The target is a ribbon-helix-helix protein of the CopG family from Deinococcus, possibly one domain of a longer sequence, and the binder is a 75-residue minibinder.

Target sequence: MAKSRFNLDLGADLDQALTRMAAEQNISKAEAVRRALTGYANLRAIITPDEELILRKKDKSGEEQRVLIL

Starting binder sequence: SNRNAVPVEVKDKGTATIEIPREFLDKNAPHILRYIGLDPDLKLSDKELDEVVHPFLPAFLEDVFVRGKGPFLLQ

Folding the sequences together gives this model.
């Protein structure tokens, strides 16, 4: 499979956040990036234009919040 | 070799190298285009799409890892 390579300047905040997330999940920074991209792609693949994304609390309140996926 | 992304090489200067399968980029091009404010139906060459992906990646990663909301807007 062909690949495209991207050389990016990360800001200090982004690098620190990636480092923390990777350590917390016991994964590499590369794996954290792959998961983020794959998760977004999968979510876009399953949400149709006539559907909306809802976050609902699991507690007795059942509070809901509509979310727009970018 | 193509199944694994190249590790992000983060140095004290905050740079990274990210390799993404061409198939992923082609499949997700409409979403990437829309994310950065372009027409999702644009037909782009491989080089043109790469030029779009380059600014998309840092913007997306900032939304996910720094802001903590991911690619979402609360309504």
């Amino acid at each position: 499979m062909a690949k495209s390579r991207f050389n990016l300047d990360l800001g200090a905040d982004l690098d620190q956040a990636l480092t923390r997330m990777a350590a917390e999940q016991n994964i590499s920074k590369a794996e954290a990036v792959r998961r983020a991209l794959t998760g977004y792609a999968n979510l876009r693949a399953i949400i149709t234009p006539d559907e909306e994304l809802i976050l609902r609390k699991k507690d007795k309140s059942g509070e809901e919040q509509r979310v727009l996926i970018l | 070799s193509n199944r694994n992304a190249v590790p992000v090489e983060v140095k004290d200067k905050g740079t990274a190298t990210i390799e993404i399968p061409r198939e992923f980029l082609d499949k997700n091009a409409p979403h990437i285009l829309r994310y950065i404010g372009l027409d999702p139906d644009l037909k782009l060459s491989d080089k043109e799409l790469d030029e779009v992906v380059h600014p998309f990646l840092p913007a997306f990663l900032e939304d996910v890892f720094v802001r903590g909301k991911g690619p979402f807007l609360l309504q």

The structures and the binding outcomes here are all computed; nobody has measured an affinity for any of these designs.

The first variant carries p.Phe65Met and p.Leu74Ser. Phe65, in the binder's second helix, packs into a greasy pocket of target Leu14, Leu18, Met21, Ala32 and Ala36. Leu74, in the third strand, lies on target Gln65 and Val67. Together the mutations are predicted to weaken binding by a large margin, so the running best is still the starting design. Met65 keeps Leu14, Leu18 and Met21 but loses both alanines, and Ser74 has no lasting contact. Replacing an aromatic ring and a greasy side chain with less suitable ones probably leaves the surface poorly covered.

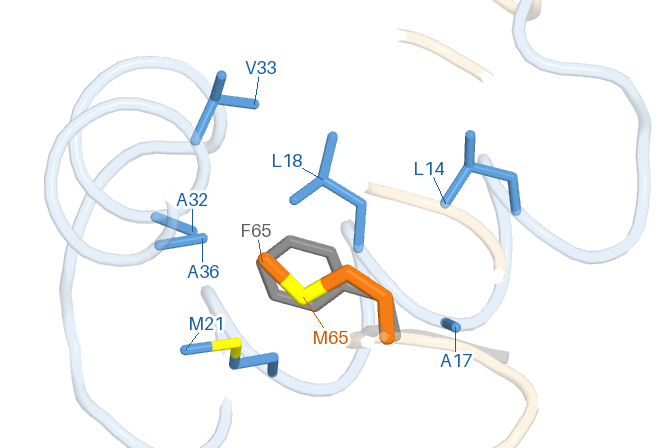
Close-up of p.Phe65Met, with the old side chain in gray, the new one in orange and target residues, including Leu14, Met21 and Ala36, in blue. Each close-up shows one of several predicted models, with close polar atoms joined by dashes; the discussion ignores those that don't recur across predictions.

The next variant tests the same positions with p.Phe65Leu and p.Leu74Phe, starting from the same contacts. Predicted affinity again falls steeply, and the running best stands. Leu65 also gives up target Ala32 and Ala36. Phe74 holds Gln65 and Val67 and adds target Leu55, so the contacts at 74 look no poorer. The likelier weak point is 65, where leucine lacks the breadth of an aromatic ring, though the pair was not separated.

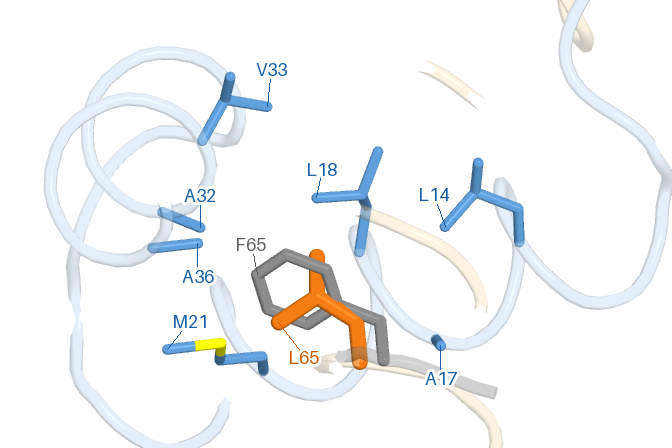
Close-up of p.Phe65Leu beside target Leu14, Leu18, Met21, Ala32 and Ala36.

Now p.Val6Ile is combined with p.Glu23Asp. Val6, in a loop near the binder's start, has no steady target contact, while Glu23, in the first helix, packs against target Met1. The variant is superior by the predicted score, and both mutations are carried forward. Ile6 now packs on target Leu37, and Asp23 stays against Met1. Binder Ile18 also turns from target Leu8 to Leu37, while Phe24 lets go of Leu37. The extra greasy bulk of isoleucine may help, but the shares of the two mutations are unknown.

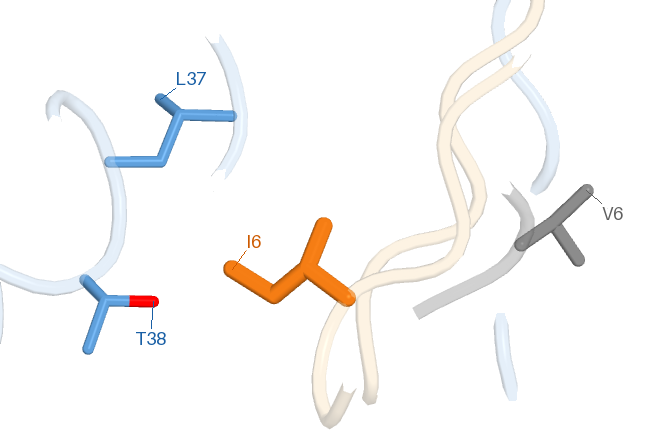
Close-up of p.Val6Ile near target Leu37 and Thr38.

p.Thr15Asn and p.Leu25Ile come next. Thr15, in the second strand, only brushes target Leu8, Asp9 and Leu10; Leu25, in the first helix, packs on target Phe6. The pair is expected to hurt badly, and the running best is kept. Asn15 has no steady contact and Ile25 merely grazes Phe6. Isoleucine is as greasy as leucine but branches differently, which may suit this spot less well. Elsewhere, binder Ile18 loses Leu37 and His31 loses its hydrogen bond to target Arg44.

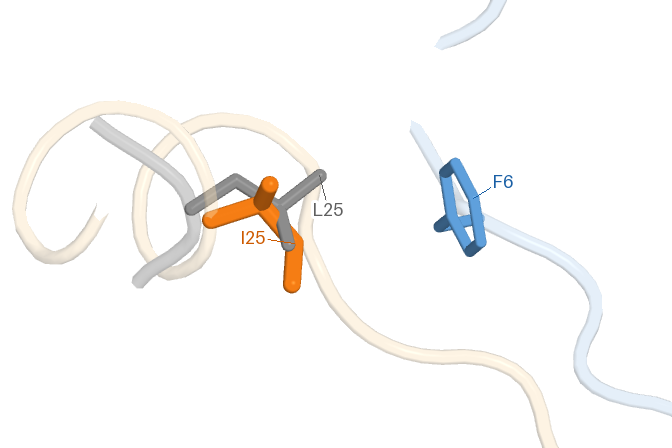
Close-up of p.Leu25Ile at target Phe6.

Another variant joins p.Phe24Val in the first helix to p.Glu62Phe in the second. Phe24 packs on target Ala41, and Glu62 lightly touches target Leu14. A large predicted loss follows, leaving the running best as it was. Val24 meets target Arg34 instead, Phe62 still only skims Leu14, and the whole pose shifts. Ile6 and Val8 lose their packing on target Leu37, Ala30 and Val33. Valine is probably too small to replace the phenylalanine, although the shift blurs any single cause.

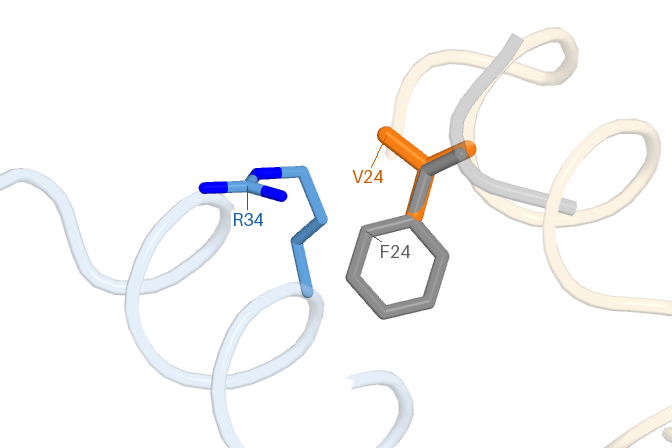
Close-up of p.Phe24Val near target Arg34.

In p.His31Ile and p.Asp50Lys, both sites begin with polar contacts. His31, in the first helix, packs on target Tyr40 and Arg44 and hydrogen-bonds to Arg44. Asp50, in the second helix, hydrogen-bonds to target Ser4 and packs on Phe6. The variant is far inferior by the predicted score, and neither mutation is kept. The model does not settle on a trustworthy placement, so no new contacts can be read. Losing a hydrogen-bonding side chain at 31 and reversing the charge at 50 are both plausible contributors.

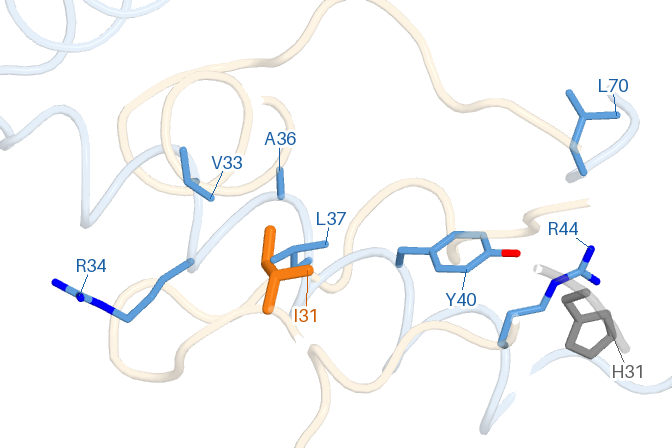
Close-up of p.His31Ile, with target Tyr40, Arg44 and Leu70 among the residues drawn.

p.Ile18Ala and p.Phe60His alter two greasy positions. Ile18, in the second strand, packs on target Leu37 and pairs backbone to backbone with Phe6; Phe60, in the second helix, covers target Ala36, Leu37 and Tyr40. Binding is predicted to weaken greatly, and the running best does not change. Ala18 retains the backbone pairing but not the Leu37 contact, while His60 keeps only Tyr40. Less greasy surface at both sites is the likely reason.

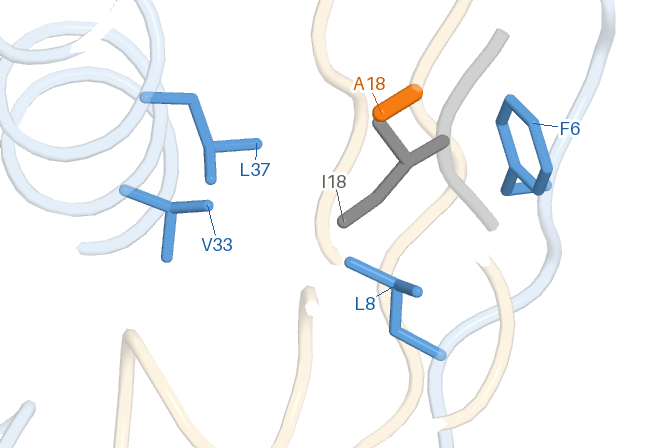
Close-up of p.Ile18Ala with target Phe6, Leu8, Val33 and Leu37.

The variant p.Ala16Arg, p.Leu74Ile returns to the strands. Ala16 pairs its backbone with target Leu8 and packs on Leu10; Leu74 packs on target Gln65 and Val67. Predicted affinity falls by a wide margin, and the mutations are dropped. Arg16 pairs with Leu10 instead and reaches target Asp15, while Ile74 keeps only Val67. The pose shifts: binder Asp12 gains a salt bridge with target Lys29, but Ile6 and Val8 lose greasy contacts. A long charged side chain probably fits poorly where alanine sat.

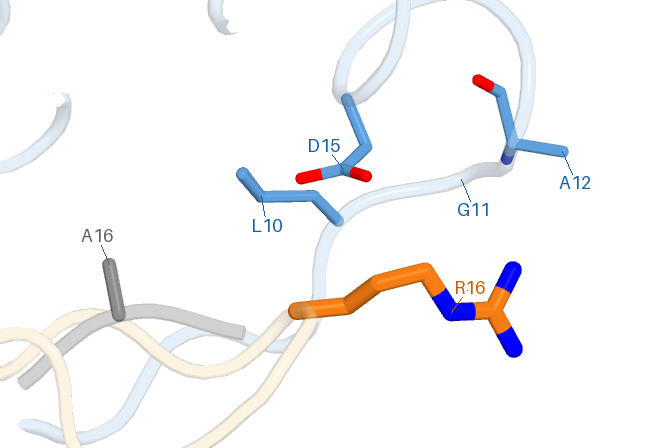
Close-up of p.Ala16Arg near target Leu10, Gly11, Ala12 and Asp15.

p.Asp12Ser changes a loop residue without a steady target contact, and p.Arg34Thr changes a first-helix residue whose positive charge sits near that of target Arg44. The outcome is a predicted loss, less severe than a collapse, and the running best remains. Neither Ser12 nor Thr34 makes a steady contact. Removing the like charge at 34 might be expected to help, so the contacts do not explain this result.

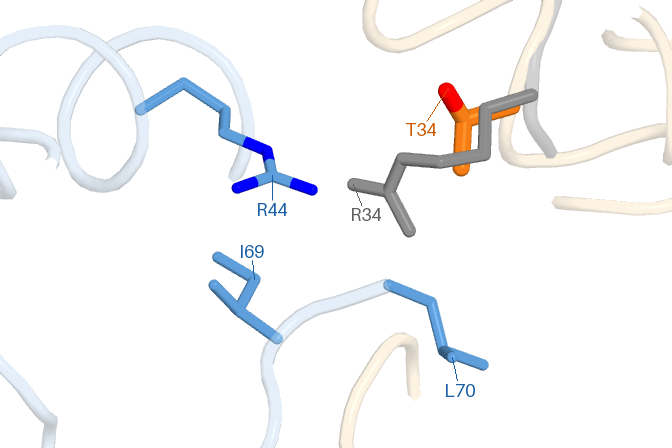
Close-up of p.Arg34Thr with target Arg44, Ile69 and Leu70.

Two neighbors in the second helix change in p.Leu57Ile and p.Phe60Val. Leu57 packs on target Phe6, Leu8 and Leu37, and Phe60 on Ala36, Leu37 and Tyr40. The pair is expected to hurt binding strongly; the running best holds its place. Ile57 keeps Phe6 and Leu8 but loses Leu37, which Val60 only grazes. Valine's smaller size probably leaves part of the surface around Leu37 uncovered.

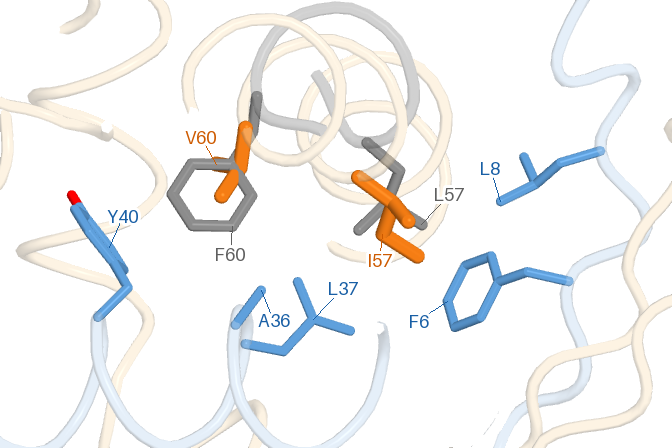
Close-up of p.Leu57Ile and p.Phe60Val around target Phe6, Leu8, Ala36, Leu37 and Tyr40.

p.Phe60Val appears again, this time with p.Asp23Glu, which restores the starting residue at 23. Asp23 packs on target Met1, and Phe60 has the same three partners as before. The variant is far inferior by the predicted score, and the running best keeps Asp23 and Phe60. Glu23 just grazes Met1, and Val60 has only light contact with target Leu37 and Tyr40. The loss of aromatic bulk at 60 is again a reasonable suspect, but this variant does not isolate it.

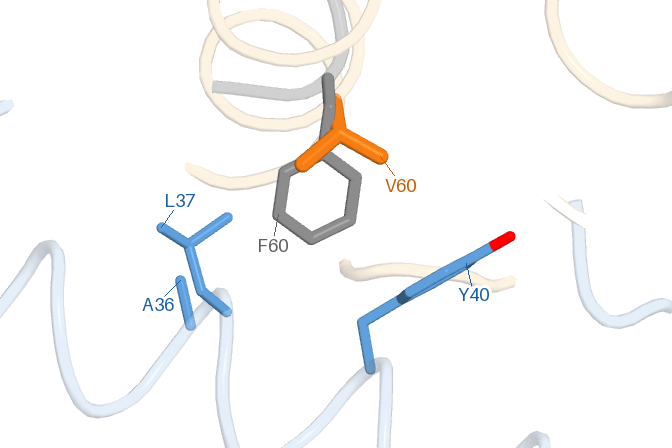
Close-up of p.Phe60Val beside target Ala36, Leu37 and Tyr40.

p.Ile6Val likewise restores a starting residue, here alongside p.Leu74Glu. Ile6 packs on target Leu37, and Leu74 on target Gln65 and Val67. The model predicts a loss, and the running best is unaltered. Val6 still reaches Leu37, though binder Ile18 no longer does. Glu74 hydrogen-bonds to Gln65 but leaves Val67, so a charged side chain may be a poor trade for a greasy one here.

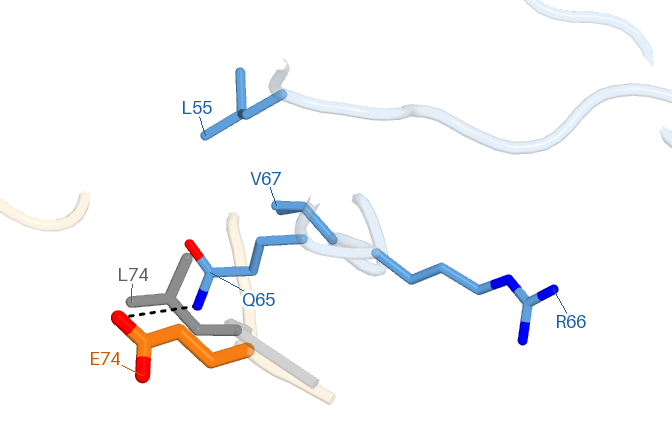
Close-up of p.Leu74Glu with target Leu55, Gln65, Arg66 and Val67.

A larger aromatic residue is tried in p.Asp12Asn, p.Phe65Trp. Asp12 has no steady contact, whereas Phe65 packs on target Leu14, Leu18, Met21, Ala32, Val33 and Ala36. Predicted affinity falls, and phenylalanine stays in the running best. Trp65 retains most of the pocket but loses Leu14; Asn12 makes only passing contact with target Ala12 and Asp15. Tryptophan's extra size may disturb the fit, as Ile6 and Val8 also lose greasy contacts.

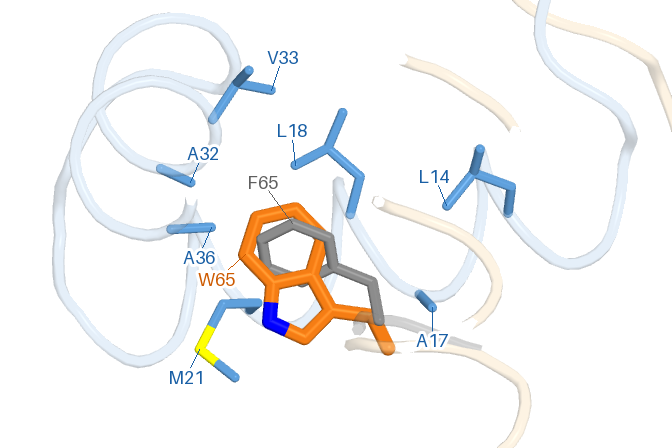
Close-up of p.Phe65Trp in the pocket of target Leu14, Leu18, Met21, Ala32, Val33 and Ala36.

p.Glu19Asp shortens an acidic residue in the second strand, and p.Pro58Val changes the second helix. Glu19 packs on target Arg5 and forms a salt bridge with it; Pro58 packs on target Leu8. This variant is predicted to strengthen binding, and both mutations join the running best. Asp19 keeps the salt bridge and also packs on target Lys3, while Val58 barely meets Leu8. An acidic side chain suits this basic patch, but the gain cannot be assigned to either mutation. It comes even though Asp50 loses its hydrogen bond to Ser4.

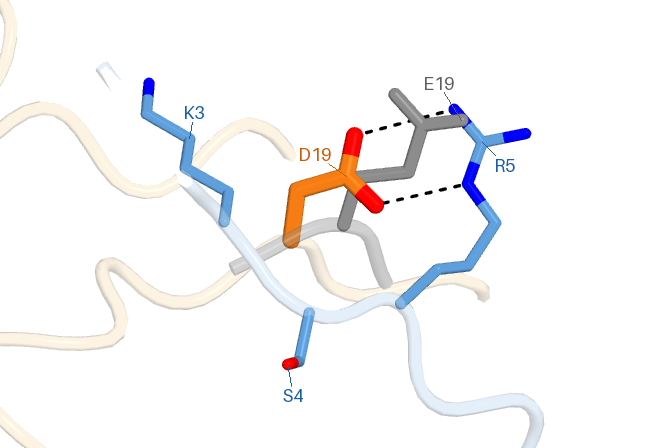
Close-up of p.Glu19Asp near target Lys3, Ser4 and Arg5.

With p.Arg22Lys and p.Pro71Leu, the changes fall at the start of the first helix and in a late loop. Arg22 pairs backbone to backbone with target Ala2, packs on it and hydrogen-bonds to Ser4. Pro71 packs on target Tyr40 and pairs with the Leu70 backbone. The variant is expected to weaken binding, so neither mutation is adopted. Lys22 preserves its contacts and adds Lys3, but Leu71 loses Tyr40 and the backbone pairing. That makes 71 the more visible weakness, without proving it the cause.

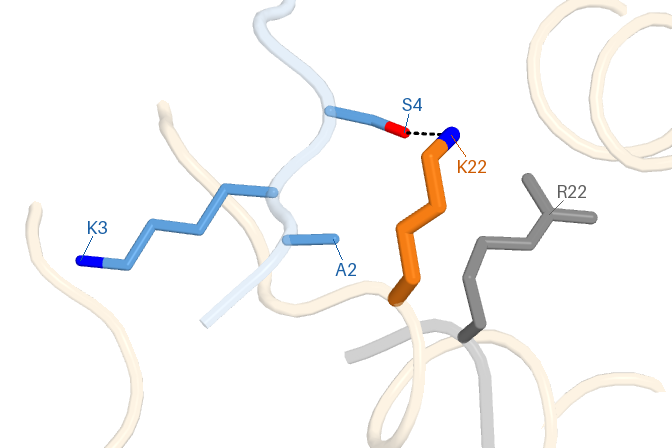
Close-up of p.Arg22Lys with target Ala2, Lys3 and Ser4.

p.Ala16Val and p.Arg22Gln follow. Ala16 pairs with the backbone of target Leu8 and packs on Leu10, and Arg22 has the contacts just described. The result is inferior by the predicted score, and the running best carries on unchanged. Val16 adds packing on target Lys29 and Ala30, and Gln22 keeps its contacts. However, Val8 loses Ala30 and His54 loses its hydrogen bond to the backbone of target Asn7. Added bulk at 16 may crowd its surroundings.

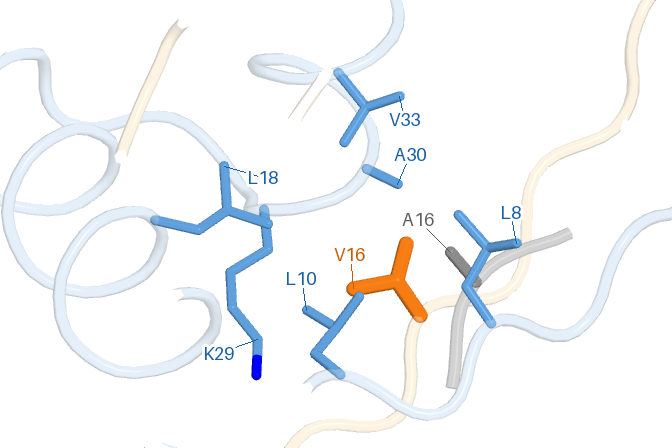
Close-up of p.Ala16Val with target Leu8, Leu10, Leu18, Lys29, Ala30 and Val33.

p.Ala16Leu is paired with p.Asn28Tyr. Ala16 has the same contacts as before, and Asn28, in the first helix, packs on target Arg44. Binding is predicted to weaken, and neither mutation is retained. Leu16 also adds Lys29 and Ala30, while Tyr28 moves to target Ala41, packing on it and hydrogen-bonding to its backbone. Yet Ile6 loses Leu37, and Val8 loses Ala30 and Val33. Extra size at 16 may again displace useful neighbors.

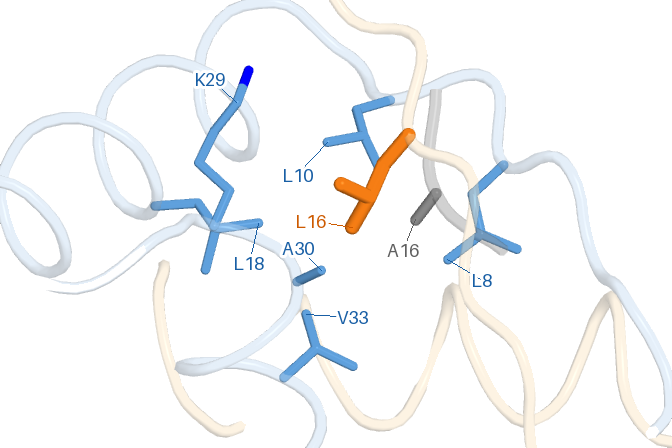
Close-up of p.Ala16Leu with target Leu8, Leu10, Leu18, Lys29, Ala30 and Val33.

The best design overall carries p.Val6Ile, p.Glu19Asp, p.Glu23Asp and p.Pro58Val, and its predicted improvement over the starting design is large.

Best binder sequence: SNRNAIPVEVKDKGTATIDIPRDFLDKNAPHILRYIGLDPDLKLSDKELDEVVHPFLVAFLEDVFVRGKGPFLLQ

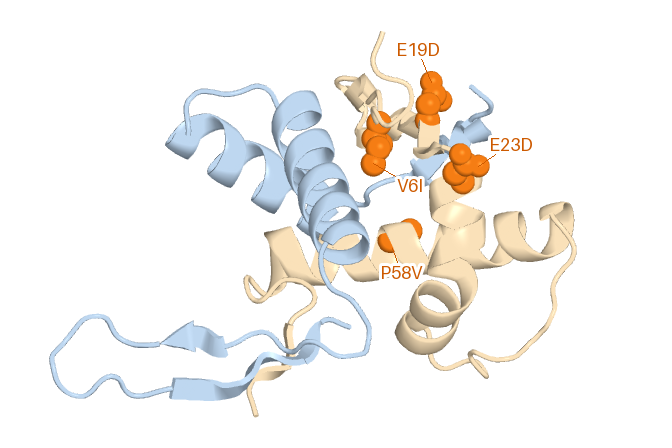
The whole complex, with the target in pale blue, the binder in pale orange and the side chains that differ from the start as orange spheres.

The predictions favor a binder that covers this target's greasy helical surface with well-fitted side chains while pairing with its strands. In the binder's second helix, Phe65 fills the pocket around target Leu14, Met21 and Ala36, and Phe60 covers Ala36, Leu37 and Tyr40. Every replacement tried at either position sits in a losing variant, always with a companion mutation, so keeping phenylalanine is the safer choice. Leu57, Leu25, Phe24 and Ile18 also favor their present greasy residues, though each was tested only once and in a pair. Isoleucine at 6 is a reasonable choice for reaching Leu37.

Position 16 favors a small residue: arginine, valine and leucine all appear in losing variants, even where they add contacts. Leucine remains the best-supported choice at 74, again with doubt from the paired changes. The strand backbones matter too, as they pair with target Ser4, Phe6, Leu8 and Leu10 on one side and with Arg66 and Leu68 on the other.

Near target Lys3 and Arg5, an acidic residue at 19 suits the positive charge, and aspartate is in the best design. Arg22, His31 and Pro71 are worth keeping, although their individual effects are unresolved. The main things to avoid are shrinking the large greasy residues, crowding position 16, and judging a mutation by its new contacts alone.